The target is a DUF4276 family protein from Thermotogota, possibly just one domain of it: MLLIIFVEGNDDERFFERIVVPVLKKKFDSVKLVKYAQMKKERLESYIRSITSAGWDYIYVTDMDDSPCVTARKQQIQNYLPNIDPKRVVVVIREIESWYLAGLNKDKSRDLKIKERKLKNTENITKEQFNRLIPEKYSRINFMIELLENFSIETAKQKNRSFKYFVEKFCS

The starting nanobody, numbered sequentially rather than by an antibody scheme: EVQLVESGGGLVQAGGSLRLSCAASGSVHPAYIMGWYRQAPGKQRVVVASILSDDIIFYSNSVKGRFTISRDNAKNTVYLQMNSLKPEDTAVYYCWLGSVDYRRYWGQGTQVTVSS

A model of the two together, with the target as the first chain:
């Protein structure tokens, strides 16, 4: 059937379009990404209610930010969107940049001059730390695109628990 | 508090075309989903097509390439253009609306009969 994936912004949209949508199209007839950063709360709430009424599927993707745990972040989202199903909320640990890095294989890591031990687990990588990994010849966007080239889903599952959870729950 | 009025059904020969319309009235919120189900004799009601926006459209495999759903938001009306009709398309077609109140609203249905 139809799946709608709500993502916050451009970096999330790029990741999901390149890595996630092709996998999910094996299960769903159609997968559509909807960015919510510029969407008023009332419109987002209305979309979720209408999608639920239609019996369509959705996934709501959010960063963990400064929340102490996934459960706490899901509660914050439910307070913001009271009619959301918490089983359809996906929390990224800690920001989407950590998912970009999680799929980096050894060959690409060496080409980009990133020490493998810094990428053993991506869950603690902040946006500032991500930006410091960008090689001088790359813009941030070009670096993110490069990280998606030859991205390894199996590697990413080993390096980031939130990505592993997502793949096992929604992509299997 | 939402009422759906269907029109455009009828009898048509195989290979022909029909256009169904469904107008929604009452407390219709702009972020609604509309669509069409059909029920052939002795079978379950199944989805034909659904639309949330011009970019978020679903078709069942049996109608892809032959049927086109569209919506006029100013009139709260959904259309189903049915081309290259087959006897297998014979059914009662139900307009349907999913709204922010978590209710599904159904039309009364319109008969489409495709003769060989």
């Amino acid at each position: 059937m139809l799946l709608i994936i709500f993502v916050e912004g451009n970096d999330d949209e790029r990741f999901f379009e390149r890595i996630v949508v092709p996998v999910l199209k094996k299960k769903f007839d159609s997968v559509k990404l909807v960015k919510y950063a510029q969407m008023k709360k009332e419109r987002l709430e209305s979309y979720i209610r209408s999608i639920t009424s239609a019996g369509w599927d959705y996934i709501y993707v959010t960063d963990m930010d400064d929340s102490p745990c996934v459960t706490a972040r899901k509660q914050q989202i439910q307070n913001y969107l009271p009619n959301i199903d918490p089983k359809r909320v996906v929390v990224v640990i800690r920001e989407i940049e950590s998912w970009y890095l999680a799929g980096l294989n050894k060959d690409k890591s060496r080409d980009l001059k990133i020490k493998e031990r810094k990428l053993k687990n991506t869950e603690n990588i902040t946006k500032e730390q991500f930006n410091r990994l960008i090689p001088e010849k790359y813009s941030r966007i070009n670096f993110m695109i490069e990280l998606l080239e030859n991205f390894s889903i199996e590697t990413a599952k080993q390096k980031n628990r939130s990505f592993k959870y997502f793949v096992e729950k929604f992509c299997s | 508090e939402v009422q759906l009025v269907e029109s455009g059904g009828g009898l048509v020969q195989a290979g022909g075309s029909l256009r169904l319309s469904c107008a929604a009235s009452g407390s219709v919120h702009p972020a609604y989903i509309m669509g069409w189900y059909r029920q052939a004799p002795g079978k379950q009601r199944v989805v034909v097509a659904s639309i949330l926006s011009d970019d978020i459209i679903f078709y069942s495999n049996s109608v892809k390439g032959r049927f086109t759903i569209s919506r006029d938001n100013a009139k709260n009306t959904v259309y189903l253009q049915m081309n290259s009709l087959k006897p297998e398309d014979t059914a009662v077609y139900y307009c349907w609306l999913g709204s922010v109140d978590y209710r599904r609203y159904w039309g009364q249905g319109t008969q489409v009969t495709v003769s060989s």

All structures here are computed, not measured, and so is every call on whether a mutation strengthens, weakens or preserves binding.

For the p.Phe58Tyr variant, predicted affinity falls relative to the starting design. Phe58, in the binder's CDR2, has no consistent contact with the target in the starting model, and the variant cannot be placed reliably. Tyrosine adds only a hydroxyl, which can be costly to bury, but the contacts do not explain the loss.

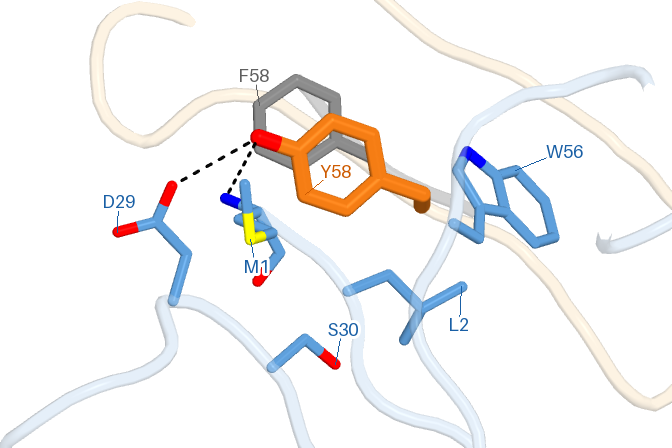
The p.Phe58Tyr site, with the old side chain in gray, the new one in orange, and target residues including Leu2, Ser30 and Trp56 in blue. Dashes in these pictures mark polar contacts in a single prediction; a bond that most other predictions lack is treated as absent in the text.

The prediction for p.Ile33Pro: probably a worse binder. Ile33, in CDR1, nestles against the target's Ser50, Ile51 and Trp56, whereas proline yields no trustworthy model of the complex. It likely gives up some of that packing while also constraining the backbone.

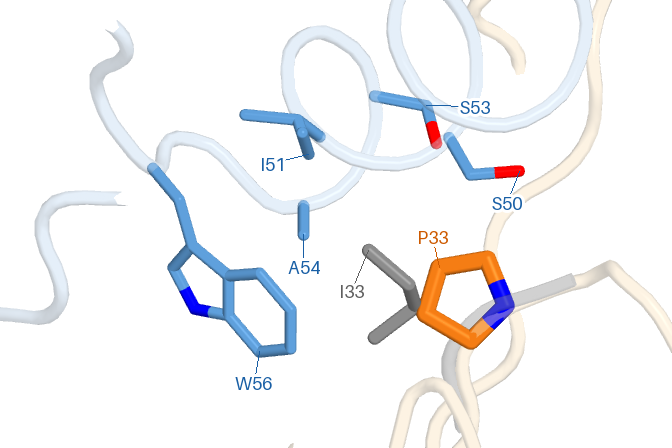
The p.Ile33Pro site with target Ser50, Ile51 and Trp56.

Introduced into the starting design, p.Tyr102Thr produces a predicted loss in binding. Tyr102, in CDR3, lies against the target's Arg49 and Thr52 and hydrogen-bonds to its Asn83. The variant's placement is uncertain, but a short threonine would plausibly struggle to cover the same surface.

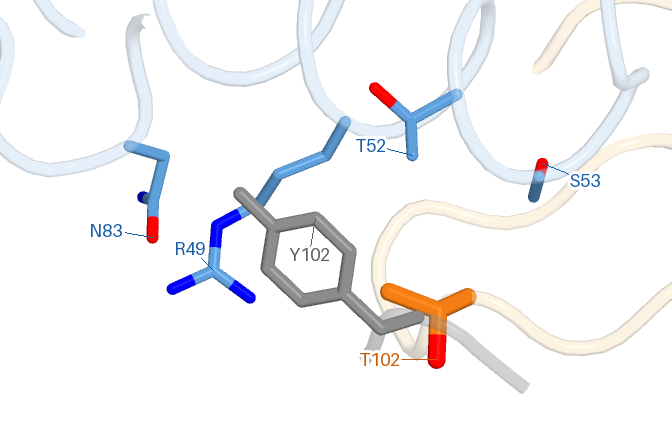
The p.Tyr102Thr site with target Arg49, Thr52 and Asn83.

With p.Tyr102Val, expected affinity also falls, and again no dependable binding geometry emerges. Valine is shaped like threonine but is nonpolar, so the shared problem may be short reach or branching at the beta carbon, right beside the backbone.

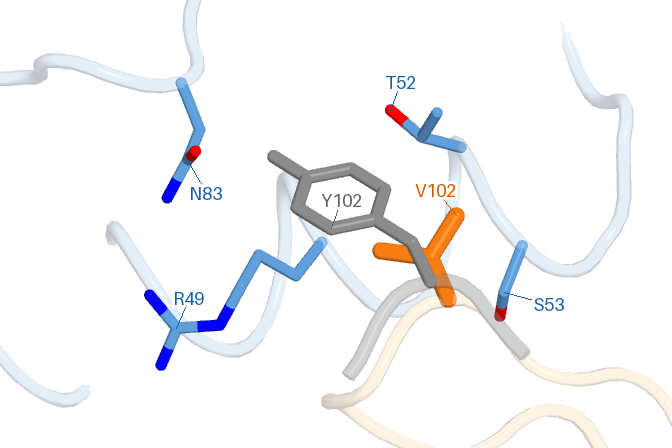
The p.Tyr102Val site with target Arg49, Thr52 and Asn83.

The next step, p.Ser99Asp, is modelled as a probably weaker binder. Ser99 in CDR3 makes a backbone hydrogen bond with the target's Ser53, and the aspartate version cannot be positioned with confidence. A charge may be hard to accommodate so close to the target helix.

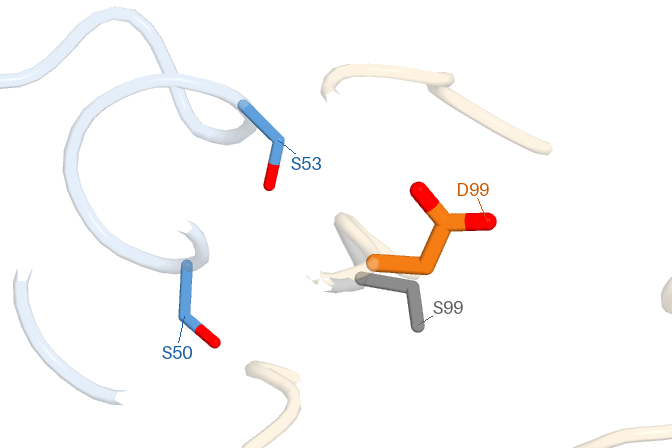
The p.Ser99Asp site with target Ser50 and Ser53.

Made in CDR2, p.Ile56Val produces no net change in computed binding. Isoleucine touches the target's Val34, while valine rests against nearby Lys32 instead. One contact with the target strand seems to substitute for another, and the starting design remains the current lead.

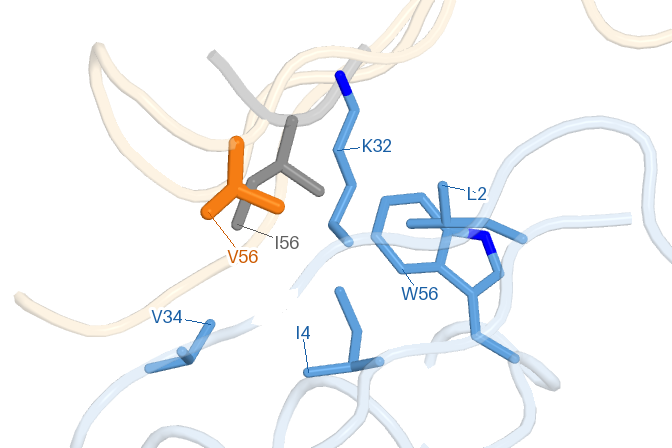
The p.Ile56Val site with target Lys32 and Val34.

For p.Ala31Gly, predicted affinity rises. Ala31 in CDR1 sits against the target's Ser46 and Tyr47 and forms a backbone hydrogen bond with its Ser50. Glycine keeps only the hydrogen bond, so these contacts alone do not explain the gain. Its greater backbone freedom may let the loop settle more comfortably. This variant becomes the current lead.

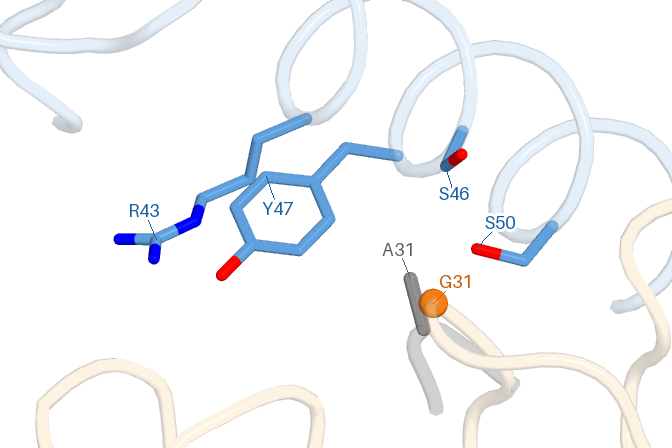
The p.Ala31Gly site with target Ser46, Tyr47 and Ser50.

The computed verdict on p.Tyr102Leu: probably neutral. Leucine retains the packing against the target's Arg49 and Thr52 but drops the hydrogen bond to Asn83. Elsewhere, binder Leu52 gains contact with target Trp56, while binder Phe58 loses the contacts it has in the current lead with target Ile4, Lys32 and Trp56. Neither the ring nor the hydroxyl looks essential at position 102, though the mutation is not kept.

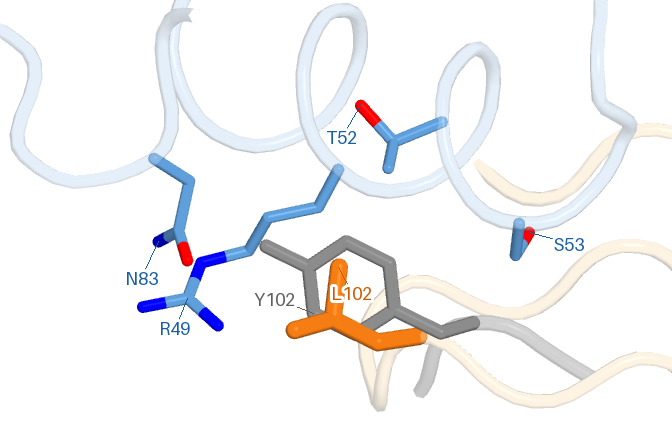
The p.Tyr102Leu site with target Arg49, Thr52 and Asn83.

Introduced into the current lead, p.Ile56Met produces a large loss in predicted binding. Where isoleucine meets the target's Val34, methionine leaves no credible bound arrangement to inspect. Since valine was tolerated earlier, this spot seems to prefer a compact, branched side chain to a long, flexible one.

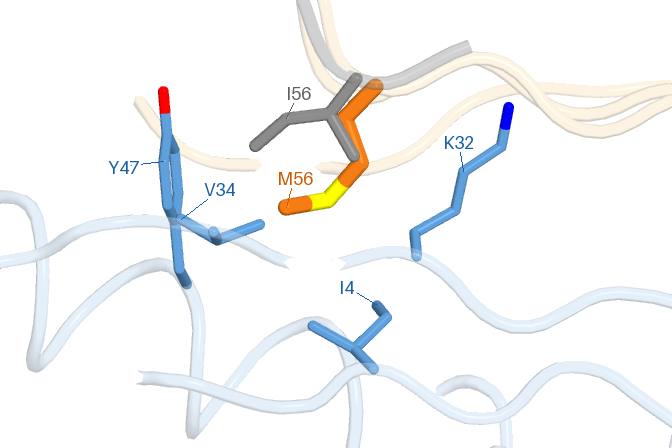
The p.Ile56Met site with target Lys32, Val34 and Tyr47.

For the p.Val100Asn variant, modelled affinity falls. Val100 in CDR3 leans on the target's Ser46 and Arg49. Asparagine keeps the Ser46 contact and a backbone hydrogen bond to Arg49, and adds a hydrogen bond to Ser46, but no longer packs against Arg49. Binder Pro30 also gains a backbone bond to Ser46. However, binder Phe58 and Trp96 lose touch with target Ile4 and Trp56 respectively, and binder Tyr102 loses its bond to target Asn83. The new hydrogen bonds apparently do not repay these losses.

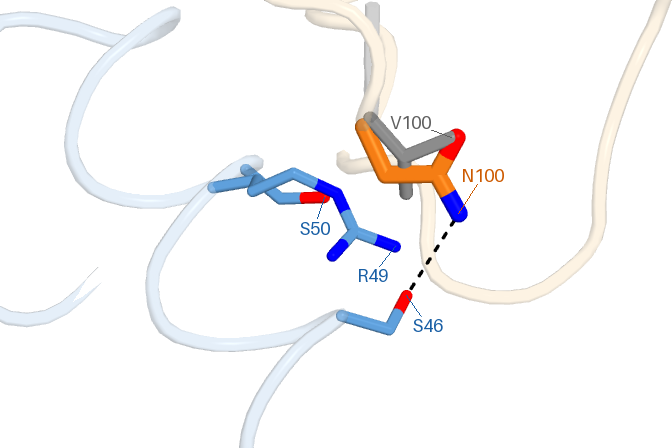
The p.Val100Asn site with target Ser46, Arg49 and Ser50.

The prediction for p.Tyr32Asp: probably a better binder. Both the old and new residues at this CDR1 position only graze the target's Ser50, and binder Trp96 loses its contact with target Trp56, so the contacts offer no explanation. A negative charge might suit a target helix that carries Arg49, but no salt bridge appears. The mutation joins Gly31 in the current lead.

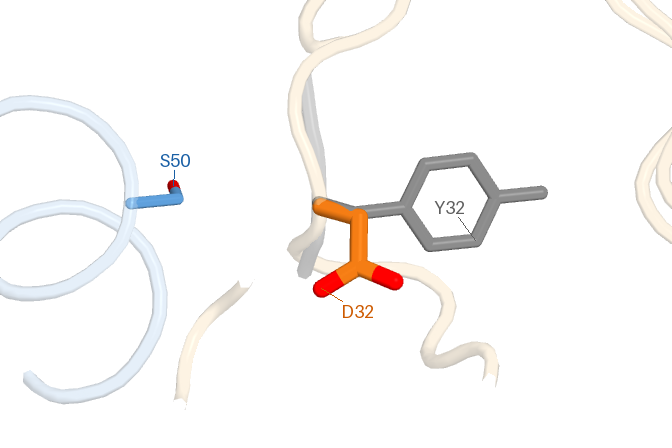
The p.Tyr32Asp site with target Ser50.

Added to that design, p.Gly98Ala produces a gain in expected binding. Gly98 in CDR3 merely brushes the target's Ser50 and Ser53, whereas alanine fits against its Ser53 and Ala54. The new methyl group probably fills a small gap beside the helix and may also steady the loop. It is carried forward too.

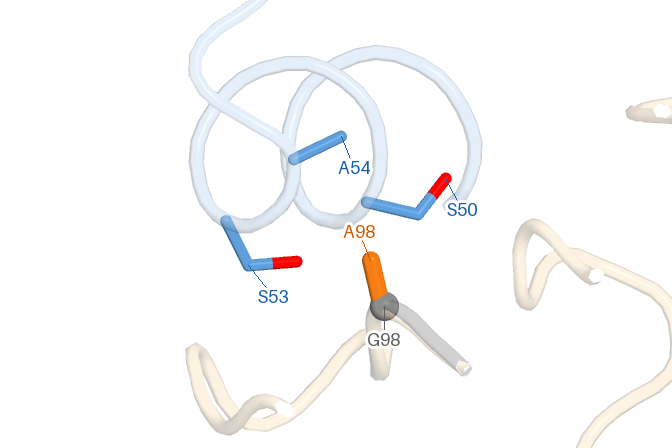
The p.Gly98Ala site with target Ser50, Ser53 and Ala54.

With p.Ser53Asn, predicted affinity stays level. The binder's own Ser53, in CDR2, hardly reaches the target's Tyr47, while asparagine both packs against it and hydrogen-bonds to it. The cost of pulling an amide out of water may cancel the benefit, and the current lead keeps serine.

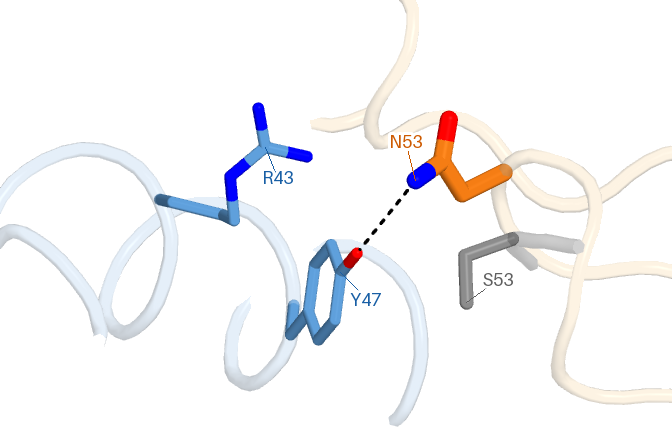
The binder's p.Ser53Asn site with target Tyr47.

The computed verdict on p.Tyr102Ile: probably a worse binder. In the current lead, Tyr102 rests on the target's Arg49 and Thr52, now without the Asn83 bond. Isoleucine trades Thr52 for target Ser53, while binder Ile56 and Val100 lose their packing against target Tyr47 and Arg49 respectively. Threonine, valine and isoleucine all branch at the beta carbon and the tolerated leucine does not, which points to shape, although they were not all tried in the same background.

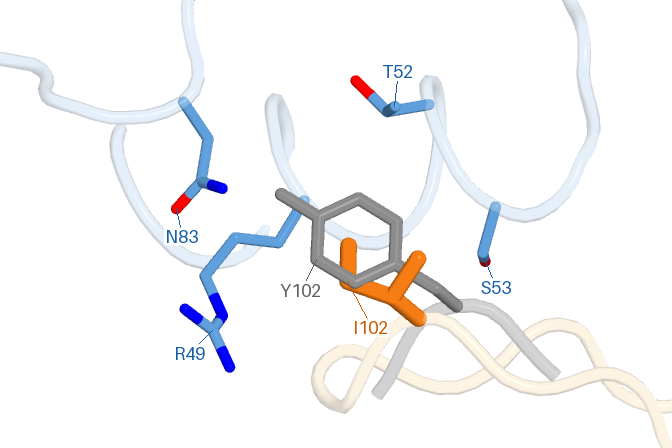
The p.Tyr102Ile site with target Arg49, Thr52 and Ser53.

Introduced into the current lead, p.Ser53Ala produces no net change in modelled binding and is not adopted. Like serine, alanine only skims the target's Tyr47. Together with the asparagine result, this suggests a permissive position at the rim of the interface.

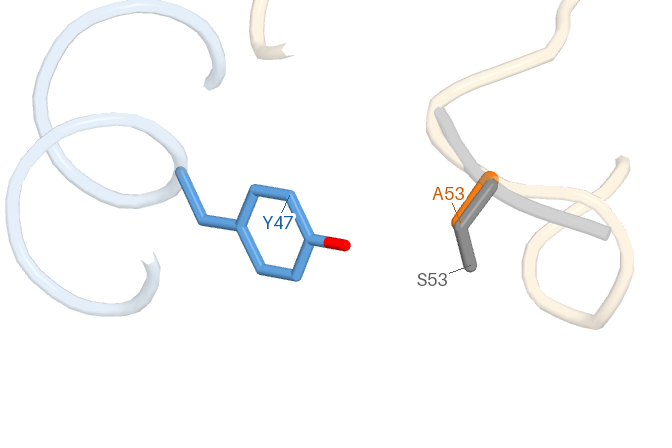
The binder's p.Ser53Ala site with target Tyr47.

For p.Val100Ala, expected affinity falls. Alanine preserves valine's contacts with the target's Ser46 and Arg49 and even adds a backbone hydrogen bond to its Ser50, so no missing partner accounts for the drop. The smaller side chain may simply bury less nonpolar surface, which would also fit the asparagine result at this position.

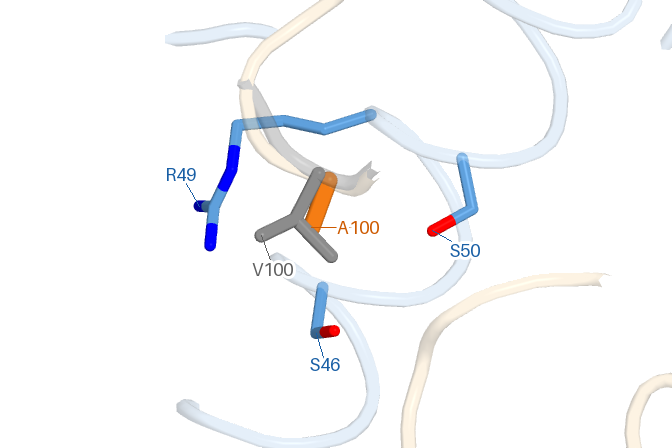
The p.Val100Ala site with target Ser46, Arg49 and Ser50.

The next step, p.Asp101Ser, is probably neutral for predicted binding. Neither residue at this CDR3 position holds a lasting contact with the target. Nearby, binder Tyr102 gains a backbone hydrogen bond to target Ser53 while binder Arg104 stops packing against it, perhaps an even exchange. Aspartate stays.

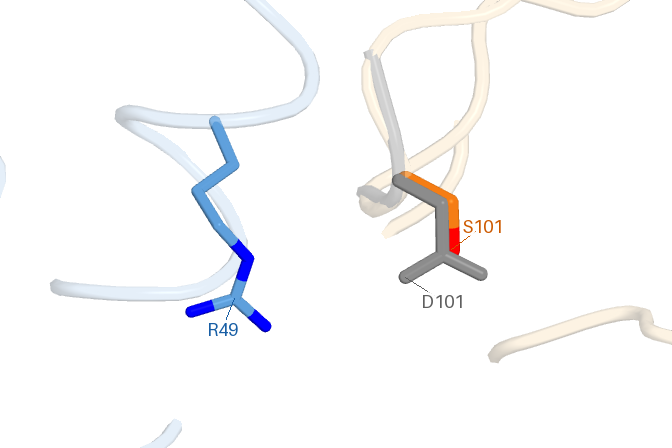
The p.Asp101Ser site with target Arg49.

Placed in CDR1, p.Met34Phe leaves computed binding about where it was. Neither side chain engages the target consistently. Binder Arg104 gains packing against target Ala54 and a hydrogen bond to its backbone, while binder Ile56 loses contact with target Tyr47. These indirect shifts seem to balance, and methionine is retained.

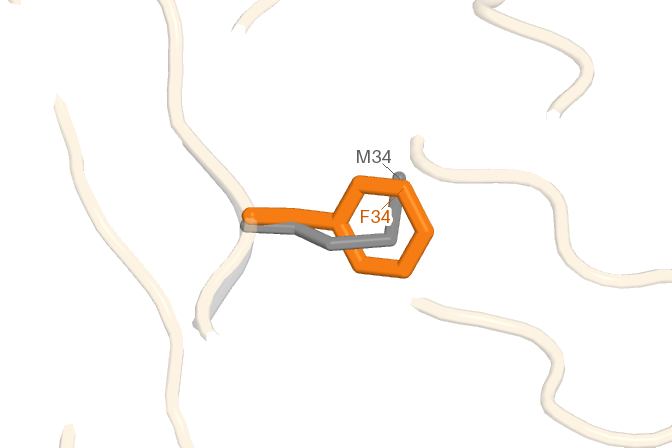
The p.Met34Phe site, with no target residue close enough to be drawn.

The best design overall combines p.Ala31Gly, p.Tyr32Asp and p.Gly98Ala. It is predicted to bind far better than the starting nanobody, and its interface is modelled with confidence.

Its sequence: EVQLVESGGGLVQAGGSLRLSCAASGSVHPGDIMGWYRQAPGKQRVVVASILSDDIIFYSNSVKGRFTISRDNAKNTVYLQMNSLKPEDTAVYYCWLASVDYRRYWGQGTQVTVSS

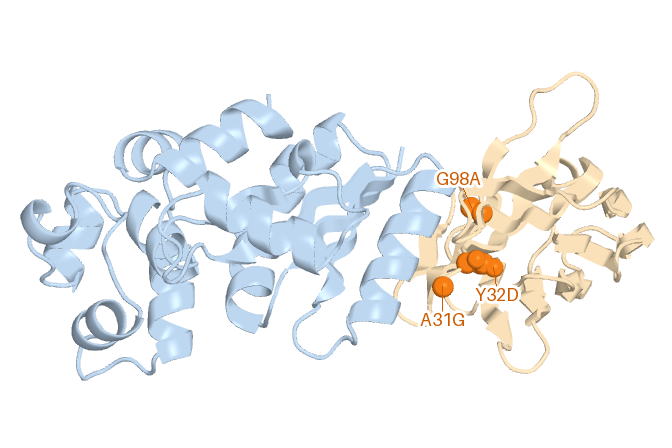
The whole final complex, with the target in pale blue, the binder in pale orange and the side chains that differ from the start as orange spheres.

The predictions favor a binder that fits closely along the target helix from Ser46 to Ala54 and covers the neighboring Trp56 and strands with nonpolar side chains. Binder Ile33 meets target Ser50, Ile51 and Trp56, and binder Leu52 meets target Tyr47 and Ile51. Over the strands, the models favor a compact isoleucine or valine at binder position 56 and phenylalanine at 58, which in the final design reaches target Leu2, Ile4, Ser30, Lys32 and Trp56.

Along the helix, the preferred binder residues are glycine at 31, aspartate at 32, alanine at 98, valine at 100, and tyrosine or leucine at 102. Binder Ser99 and Arg104 supply hydrogen bonds to target Ser53, and binder Trp96 covers target Ala54. Binder positions 34, 53 and 101 tolerate the mutations tried. The predictions argue against proline at 33, methionine at 56, tyrosine at 58, aspartate at 99, a smaller or polar residue at 100, and beta branching at 102. They also caution against chasing extra hydrogen bonds, which on this surface do not reliably improve predicted binding.